Biochemist: The target is an archaeal protein containing a transcription regulator TrmB N-terminal domain: MRKGGAFCETYGKSIRNTVLEYLLENQALDFAVGDMAREVKISRPKAYEIIGELEKKGFVAKSRIIGKTQLYLLNKTNPRAKLLMKSFKECLRLVAEEHLDNHAHSAVQSSRAGLAYAKSI

The starting minibinder is: SKEDEERLAELAKILEAQKSDYIALRKKIRAAGKLTEAQKQGIERQRAKFLEKLAEFESIAARVGSDKADDAVYKFKEYVLLMDYLASELQQ

In silico complex, binder last:
Amino acid sequence: MRKGGAFCETYGKSIRNTVLEYLLENQALDFAVGDMAREVKISRPKAYEIIGELEKKGFVAKSRIIGKTQLYLLNKTNPRAKLLMKSFKECLRLVAEEHLDNHAHSAVQSSRAGLAYAKSI
Amino acid sequence: SKEDEERLAELAKILEAQKSDYIALRKKIRAAGKLTEAQKQGIERQRAKFLEKLAEFESIAARVGSDKADDAVYKFKEYVLLMDYLASELQQ
Repeated sequence: MRKGGAFCETYGKSIRNTVLEYLLENQALDFAVGDMAREVKISRPKAYEIIGELEKKGFVAKSRIIGKTQLYLLNKTNPRAKLLMKSFKECLRLVAEEHLDNHAHSAVQSSRAGLAYAKSI
Repeated sequence: SKEDEERLAELAKILEAQKSDYIALRKKIRAAGKLTEAQKQGIERQRAKFLEKLAEFESIAARVGSDKADDAVYKFKEYVLLMDYLASELQQ
């Protein structure tokens, strides 16, 4: 399972929350479940299980088929999906404010740039 | 390879510097109280420069295949989302 981002930092790291974070990060485009599973580093069976549950609840919908692959899209008209989208924007705001604060402090510490690669994670 | 790891370290320094440049530009625009067309183009140009270096970083990270490199790619990609959020806030 991949390292969590802004959503998982707020709501906790779990397979389900990692999948929700992927959907929220990539809300402009449809996706293949196999690609999502690879990106978030979970098994394909687990990814299909979770997407199936989210589709049943109306959070995602089938979009189009490319070759043999069914693509899915976050259902942006679903009111609970809209609530998640608003919450994700707030999670990004909190992380962005953290980066603004760190920029003010890191100006003092930037002379130690030799560890930049290790610190960027 | 050693060359790949060295290039990743170099690109990470460039990407971190570009993060600082973007924050400084946004801070200057916010202090001025409005967003001119020239400043909007500057924001867009800085985003494009970041994405160019990130694409190279990601390509090399895929060859290296380490968890450290993959985690760095994800964190830099998260920063693109933060740049877009911060830019949208300037237009409000």

Structural biologist: Every structure and outcome here reflects a computed view of the interface rather than a laboratory measurement.

Biochemist: What does changing the binder's aspartate 71 to methionine do in helix 3?

Structural biologist: It is predicted to impair binding. Asp71 lies against target Lys3, whereas the mutant cannot be placed reliably. A negative charge may suit that lysine better than a hydrophobic chain.

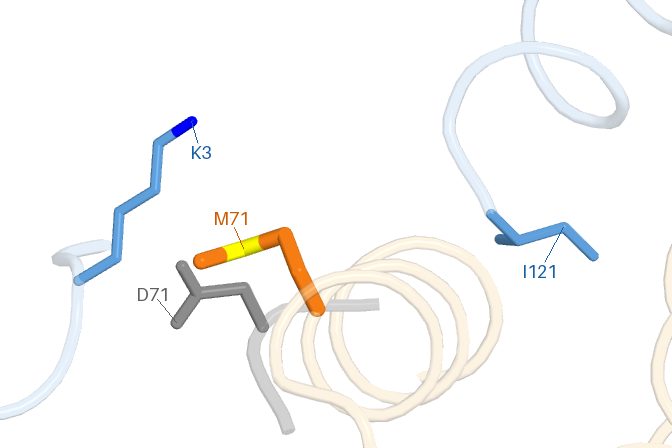
Aspartate 71 to methionine, with the old side chain gray, the new one orange, and target Lys3 and Ile121 blue. The close-ups each come from a single predicted structure, whose polar contacts are dashed; the text goes by what most predictions agree on, which may be fewer bonds.

Biochemist: And isoleucine 23 to glutamine, in helix 1?

Structural biologist: Predicted affinity is lower, so the starting design remains the parent. Ile23 nestles against target Leu100 and His103, while the mutant's binding position is uncertain. That patch probably prefers a nonpolar partner.

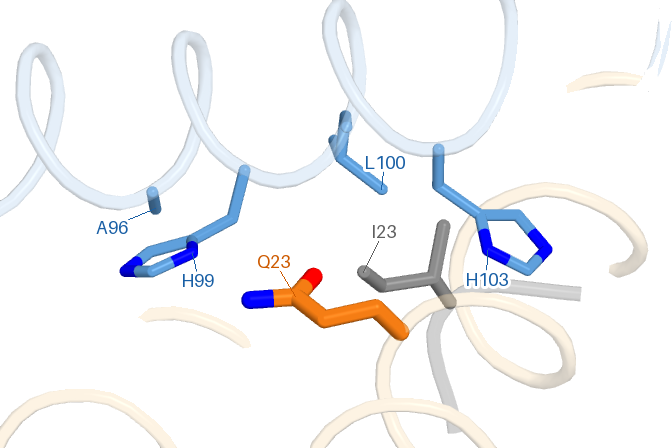
Isoleucine 23 to glutamine, with target Leu100 and His103.

Biochemist: What about tyrosine 74 to histidine, in helix 3?

Structural biologist: Computed binding goes up, and this mutant becomes the parent. Histidine keeps tyrosine's hydrogen bonds to target Arg2 and Glu25, drops the one to Glu21, and bonds to the backbone of Lys3 instead of Gly5. Binder Asp71 also gains a bond to that Lys3 backbone, so the smaller ring may let the target's N-terminal loop settle better.

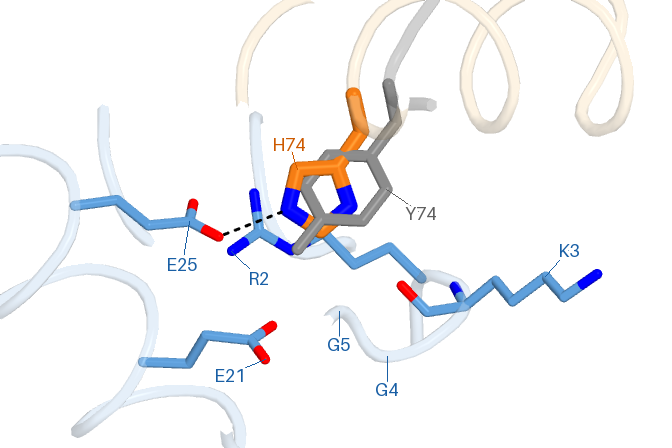
Tyrosine 74 to histidine, with target Arg2, Lys3, Glu21 and Glu25.

Biochemist: Suppose alanine 9 to methionine, in helix 1, accompanies aspartate 71 to glutamine?

Structural biologist: The pair is predicted to diminish binding. Met9 newly reaches target Ala118 and Ile121, but Gln71 loses the backbone hydrogen bond to target Lys3. That loss may outweigh the added packing, though neither mutation is isolated.

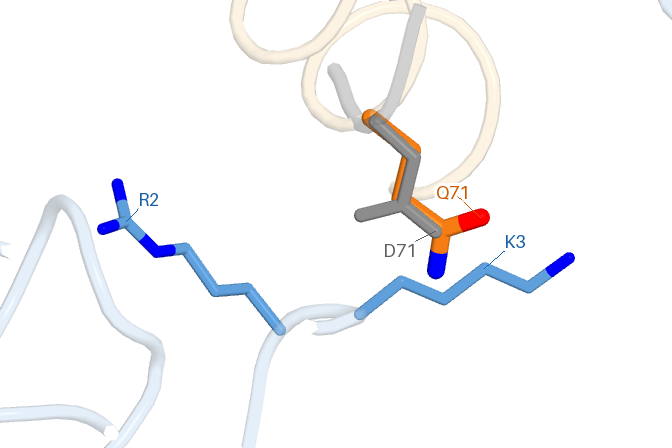
Aspartate 71 to glutamine, with target Arg2 and Lys3.

Biochemist: And alanine 9 to serine alone?

Structural biologist: Predicted affinity is about the same, so the parent stays. Neither small residue makes steady contact with the target, which may explain the tolerance.

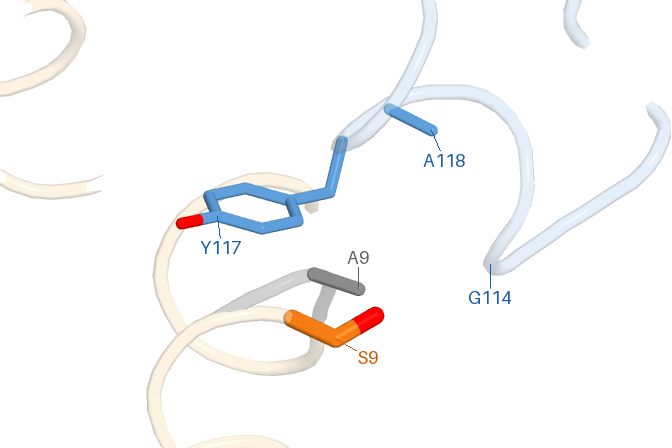
Alanine 9 to serine, with target Gly114, Tyr117 and Ala118.

Biochemist: How do aspartate 70 to methionine and tyrosine 85 to asparagine fare in helix 3?

Structural biologist: Computed binding goes down. Met70 gives up the salt bridge to target Lys41, while Asn85 still meets target Lys89, as tyrosine does. The missing charge, the missing ring or both could be responsible.

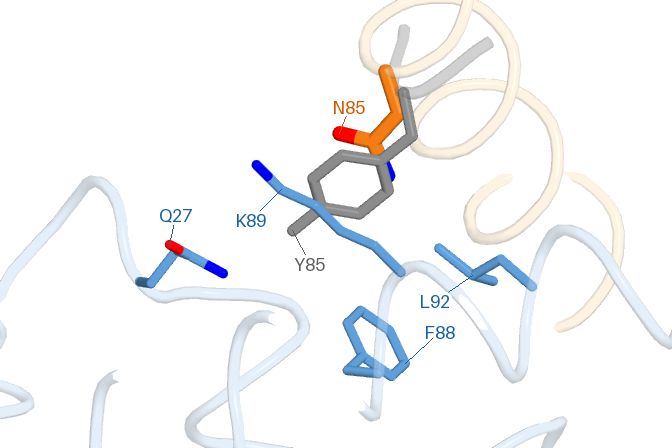
Tyrosine 85 to asparagine, with target Phe88, Lys89 and Leu92.

Biochemist: What about isoleucine 43 to leucine in helix 2, with serine 88 to glutamate in helix 3?

Structural biologist: Predicted affinity is much higher, and both mutations enter the parent. Unlike serine, Glu88 reaches target Lys89 and forms a salt bridge. Binder Tyr85 also gains a hydrogen bond to target Glu90. Position 43 has no steady target contact either way, so the charge pair is the likelier explanation, though leucine could act indirectly.

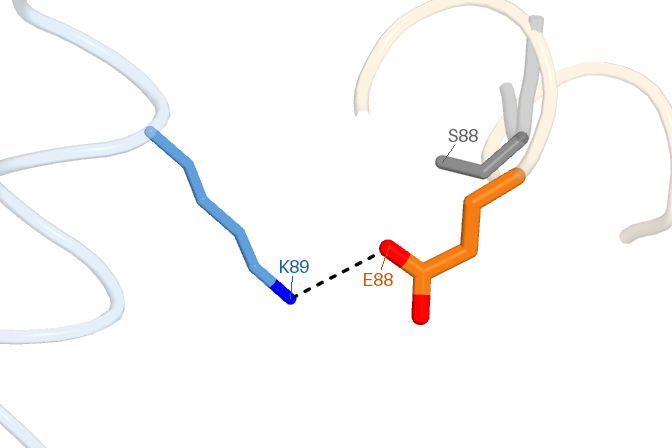
Serine 88 to glutamate, with target Lys89.

Biochemist: And arginine 30 to lysine, in helix 1?

Structural biologist: Computed binding is essentially unchanged, and the parent keeps arginine, which has no steady target contact. Lysine comes near the likewise positive target Arg93, apparently at little net cost.

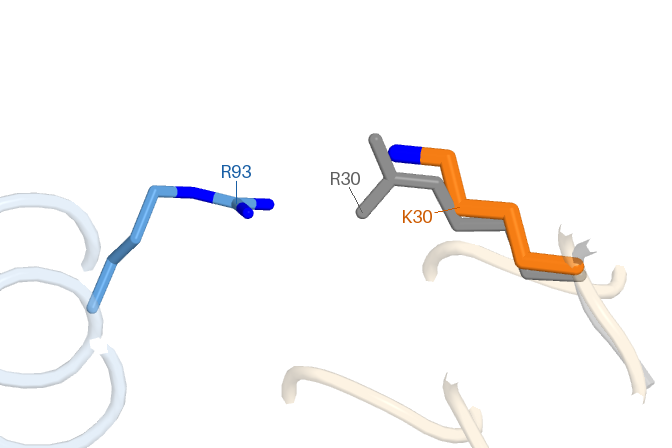
Arginine 30 to lysine, with target Arg93.

Biochemist: What happens with lysine 75 to tyrosine and leucine 81 to tyrosine, in helix 3?

Structural biologist: They are predicted to impair binding severely. Tyr75 only grazes target Ala113, where lysine has no steady contact. Leu81 rests against target Glu25 and Phe88; its replacement trades Phe88 for Leu92 and hydrogen-bonds to the Glu25 backbone. The binder shifts, and its His74 loses the bond to target Arg2, suggesting that the added bulk fits poorly.

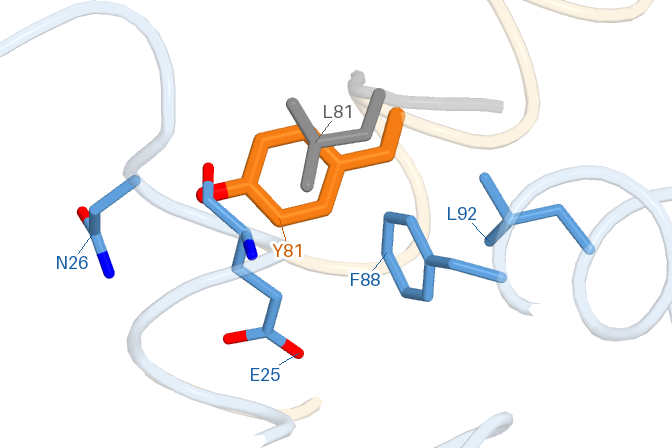
Leucine 81 to tyrosine, with target Glu25, Phe88 and Leu92.

Biochemist: In the same helix, how about lysine 68 to glutamate with histidine 74 to glutamate?

Structural biologist: Computed binding drops sharply, and the mutant has no dependable placement. In the parent, Lys68 touches target Ile121, and His74 hydrogen-bonds to target Arg2, Lys3 and Glu25. Glu74 might be repelled by target Glu21 and Glu25, although either mutation could contribute.

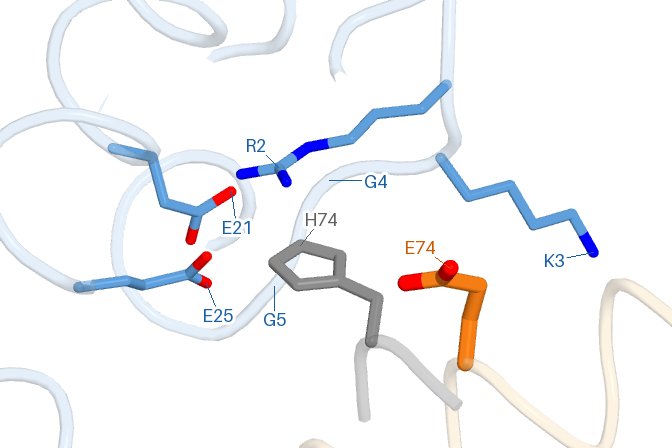
Histidine 74 to glutamate, with target Arg2, Glu21 and Glu25.

Biochemist: And lysine 19 to phenylalanine in helix 1, with glutamate 89 to leucine in helix 3?

Structural biologist: They are predicted to boost binding greatly, making this mutant the parent. Phe19 sits against target His99, which lysine only brushes, while Leu89 forfeits a salt bridge to target Arg93. The binder shifts, bringing its Ala12 against target Gly114 and its Glu16 against target Arg112, with a hydrogen bond to the neighboring Ala113 backbone. Better seating of helix 1 may explain the gain, but neither mutation alone can be credited.

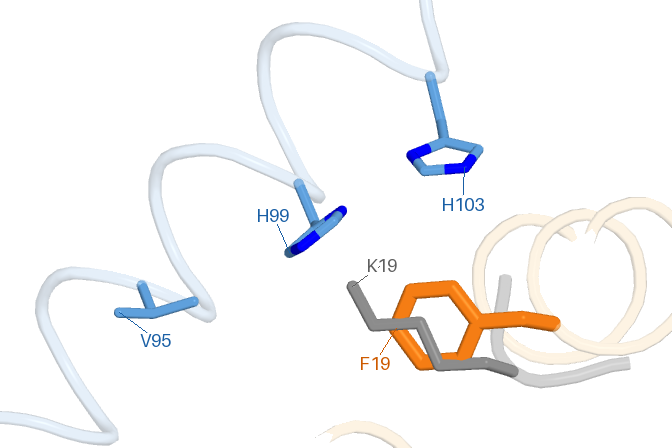
Lysine 19 to phenylalanine, with target Val95, His99 and His103.

Biochemist: What do lysine 75 to valine and tyrosine 79 to asparagine do in helix 3?

Structural biologist: Predicted affinity is far lower. Lys75 now touches target Ala113, and valine does too. Tyr79 leans on target His99 and hydrogen-bonds to the Ala113 backbone, whereas asparagine does neither, probably because it is too short. That points to position 79 without isolating it.

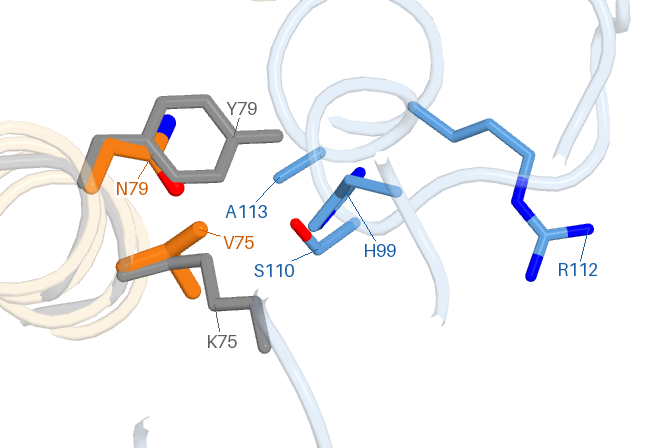
Tyrosine 79 to asparagine and lysine 75 to valine, with target His99 and Ala113.

Biochemist: And nearby, phenylalanine 76 to histidine with tyrosine 79 to isoleucine?

Structural biologist: Computed binding falls steeply. His76 loses phenylalanine's contacts with target Ala113 and Gly114, and Ile79 loses tyrosine's with His99 and Ala113. Binder Ala9 and Lys13 also leave target Ala118, so the original rings may together help seat this target segment.

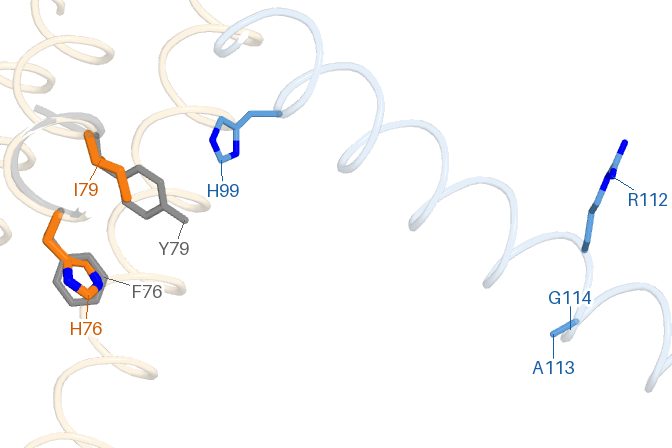
Tyrosine 79 to isoleucine and phenylalanine 76 to histidine, with target His99, Ala113 and Gly114.

Biochemist: How does phenylalanine 57 to tryptophan fare, in helix 2?

Structural biologist: It is predicted to diminish binding greatly. Either ring meets target Tyr117, but binder Ala12, Lys13 and Glu16 lose contact with target Gly114, Ala118 and Arg112, respectively. The larger ring may wedge that segment away from helix 1.

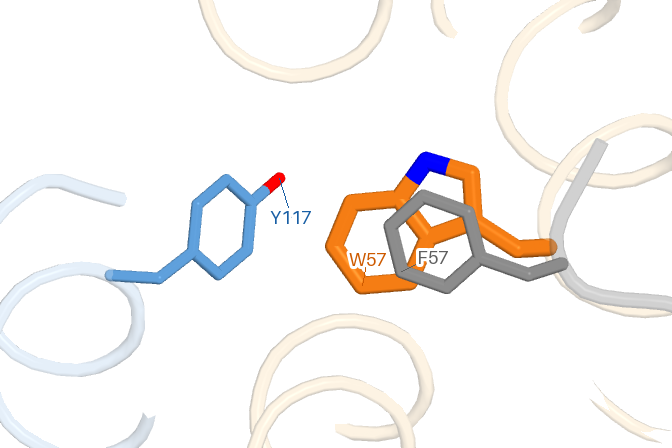
Phenylalanine 57 to tryptophan, with target Tyr117.

Biochemist: What about aspartate 67 to isoleucine and glutamate 88 to glutamine, in helix 3?

Structural biologist: Predicted affinity is lower. Ile67 loses the salt bridge to target Lys41, and Gln88 merely skims target Lys89 instead of pairing with its charge. Those lysines seem to prefer acidic partners, though each mutation's share is unknown.

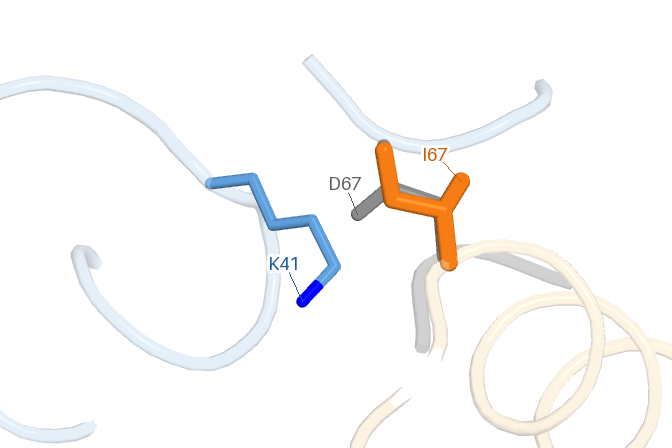
Aspartate 67 to isoleucine, with target Lys41.

Biochemist: And glutamate 16 to asparagine in helix 1, with tyrosine 79 to valine?

Structural biologist: Computed binding goes down a long way. Glu16 lies along target Arg112 and Gly114 and hydrogen-bonds to the backbone of Ala113 and Gly114, while Tyr79 links target His99 and Ala113. Neither replacement holds a steady contact, plausibly for lack of reach.

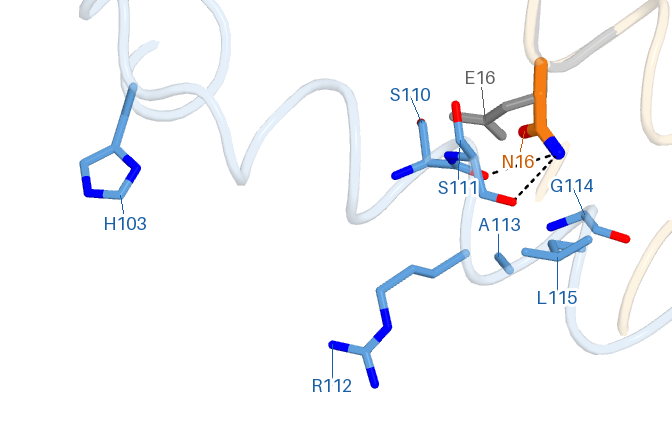
Glutamate 16 to asparagine, with target Arg112, Ala113 and Gly114.

Biochemist: Which design ranks best overall?

Structural biologist: The one combining lysine 19 to phenylalanine, isoleucine 43 to leucine, tyrosine 74 to histidine, serine 88 to glutamate and glutamate 89 to leucine. Its interface is confidently modelled, and its predicted affinity is far higher than the starting design's: SKEDEERLAELAKILEAQFSDYIALRKKIRAAGKLTEAQKQGLERQRAKFLEKLAEFESIAARVGSDKADDAVHKFKEYVLLMDYLAELLQQ

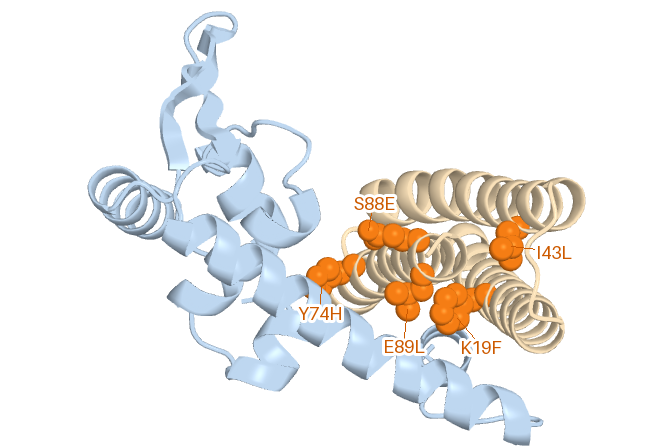
The final complex, with the target pale blue, the binder pale orange and side chains that differ from the start as orange spheres.

Biochemist: So what does this target want from a binder?

Structural biologist: Along helix 3, the predictions favor histidine over tyrosine at 74, facing target Arg2 and Glu25. They also favor acids opposite the target's lysines: Asp67 and Asp70 for Lys41, Asp71 for Lys3, and Glu88 for Lys89.

For packing, they favor binder Phe19 and Ile23 against target His99 and Leu100, binder Phe57 against target Tyr117, and binder Leu81 beside target Phe88. The binder's Glu16, Phe76 and Tyr79 appear to hold the target around Ala113 through long side chains and hydrogen bonds to its backbone. Many of these preferences rest on paired mutations, so they are less certain individually.

The predictions argue against removing those acids, shortening 16 or 79, making 23 polar, placing glutamates at both 68 and 74, and adding bulk at 57 or at 75 and 81 together.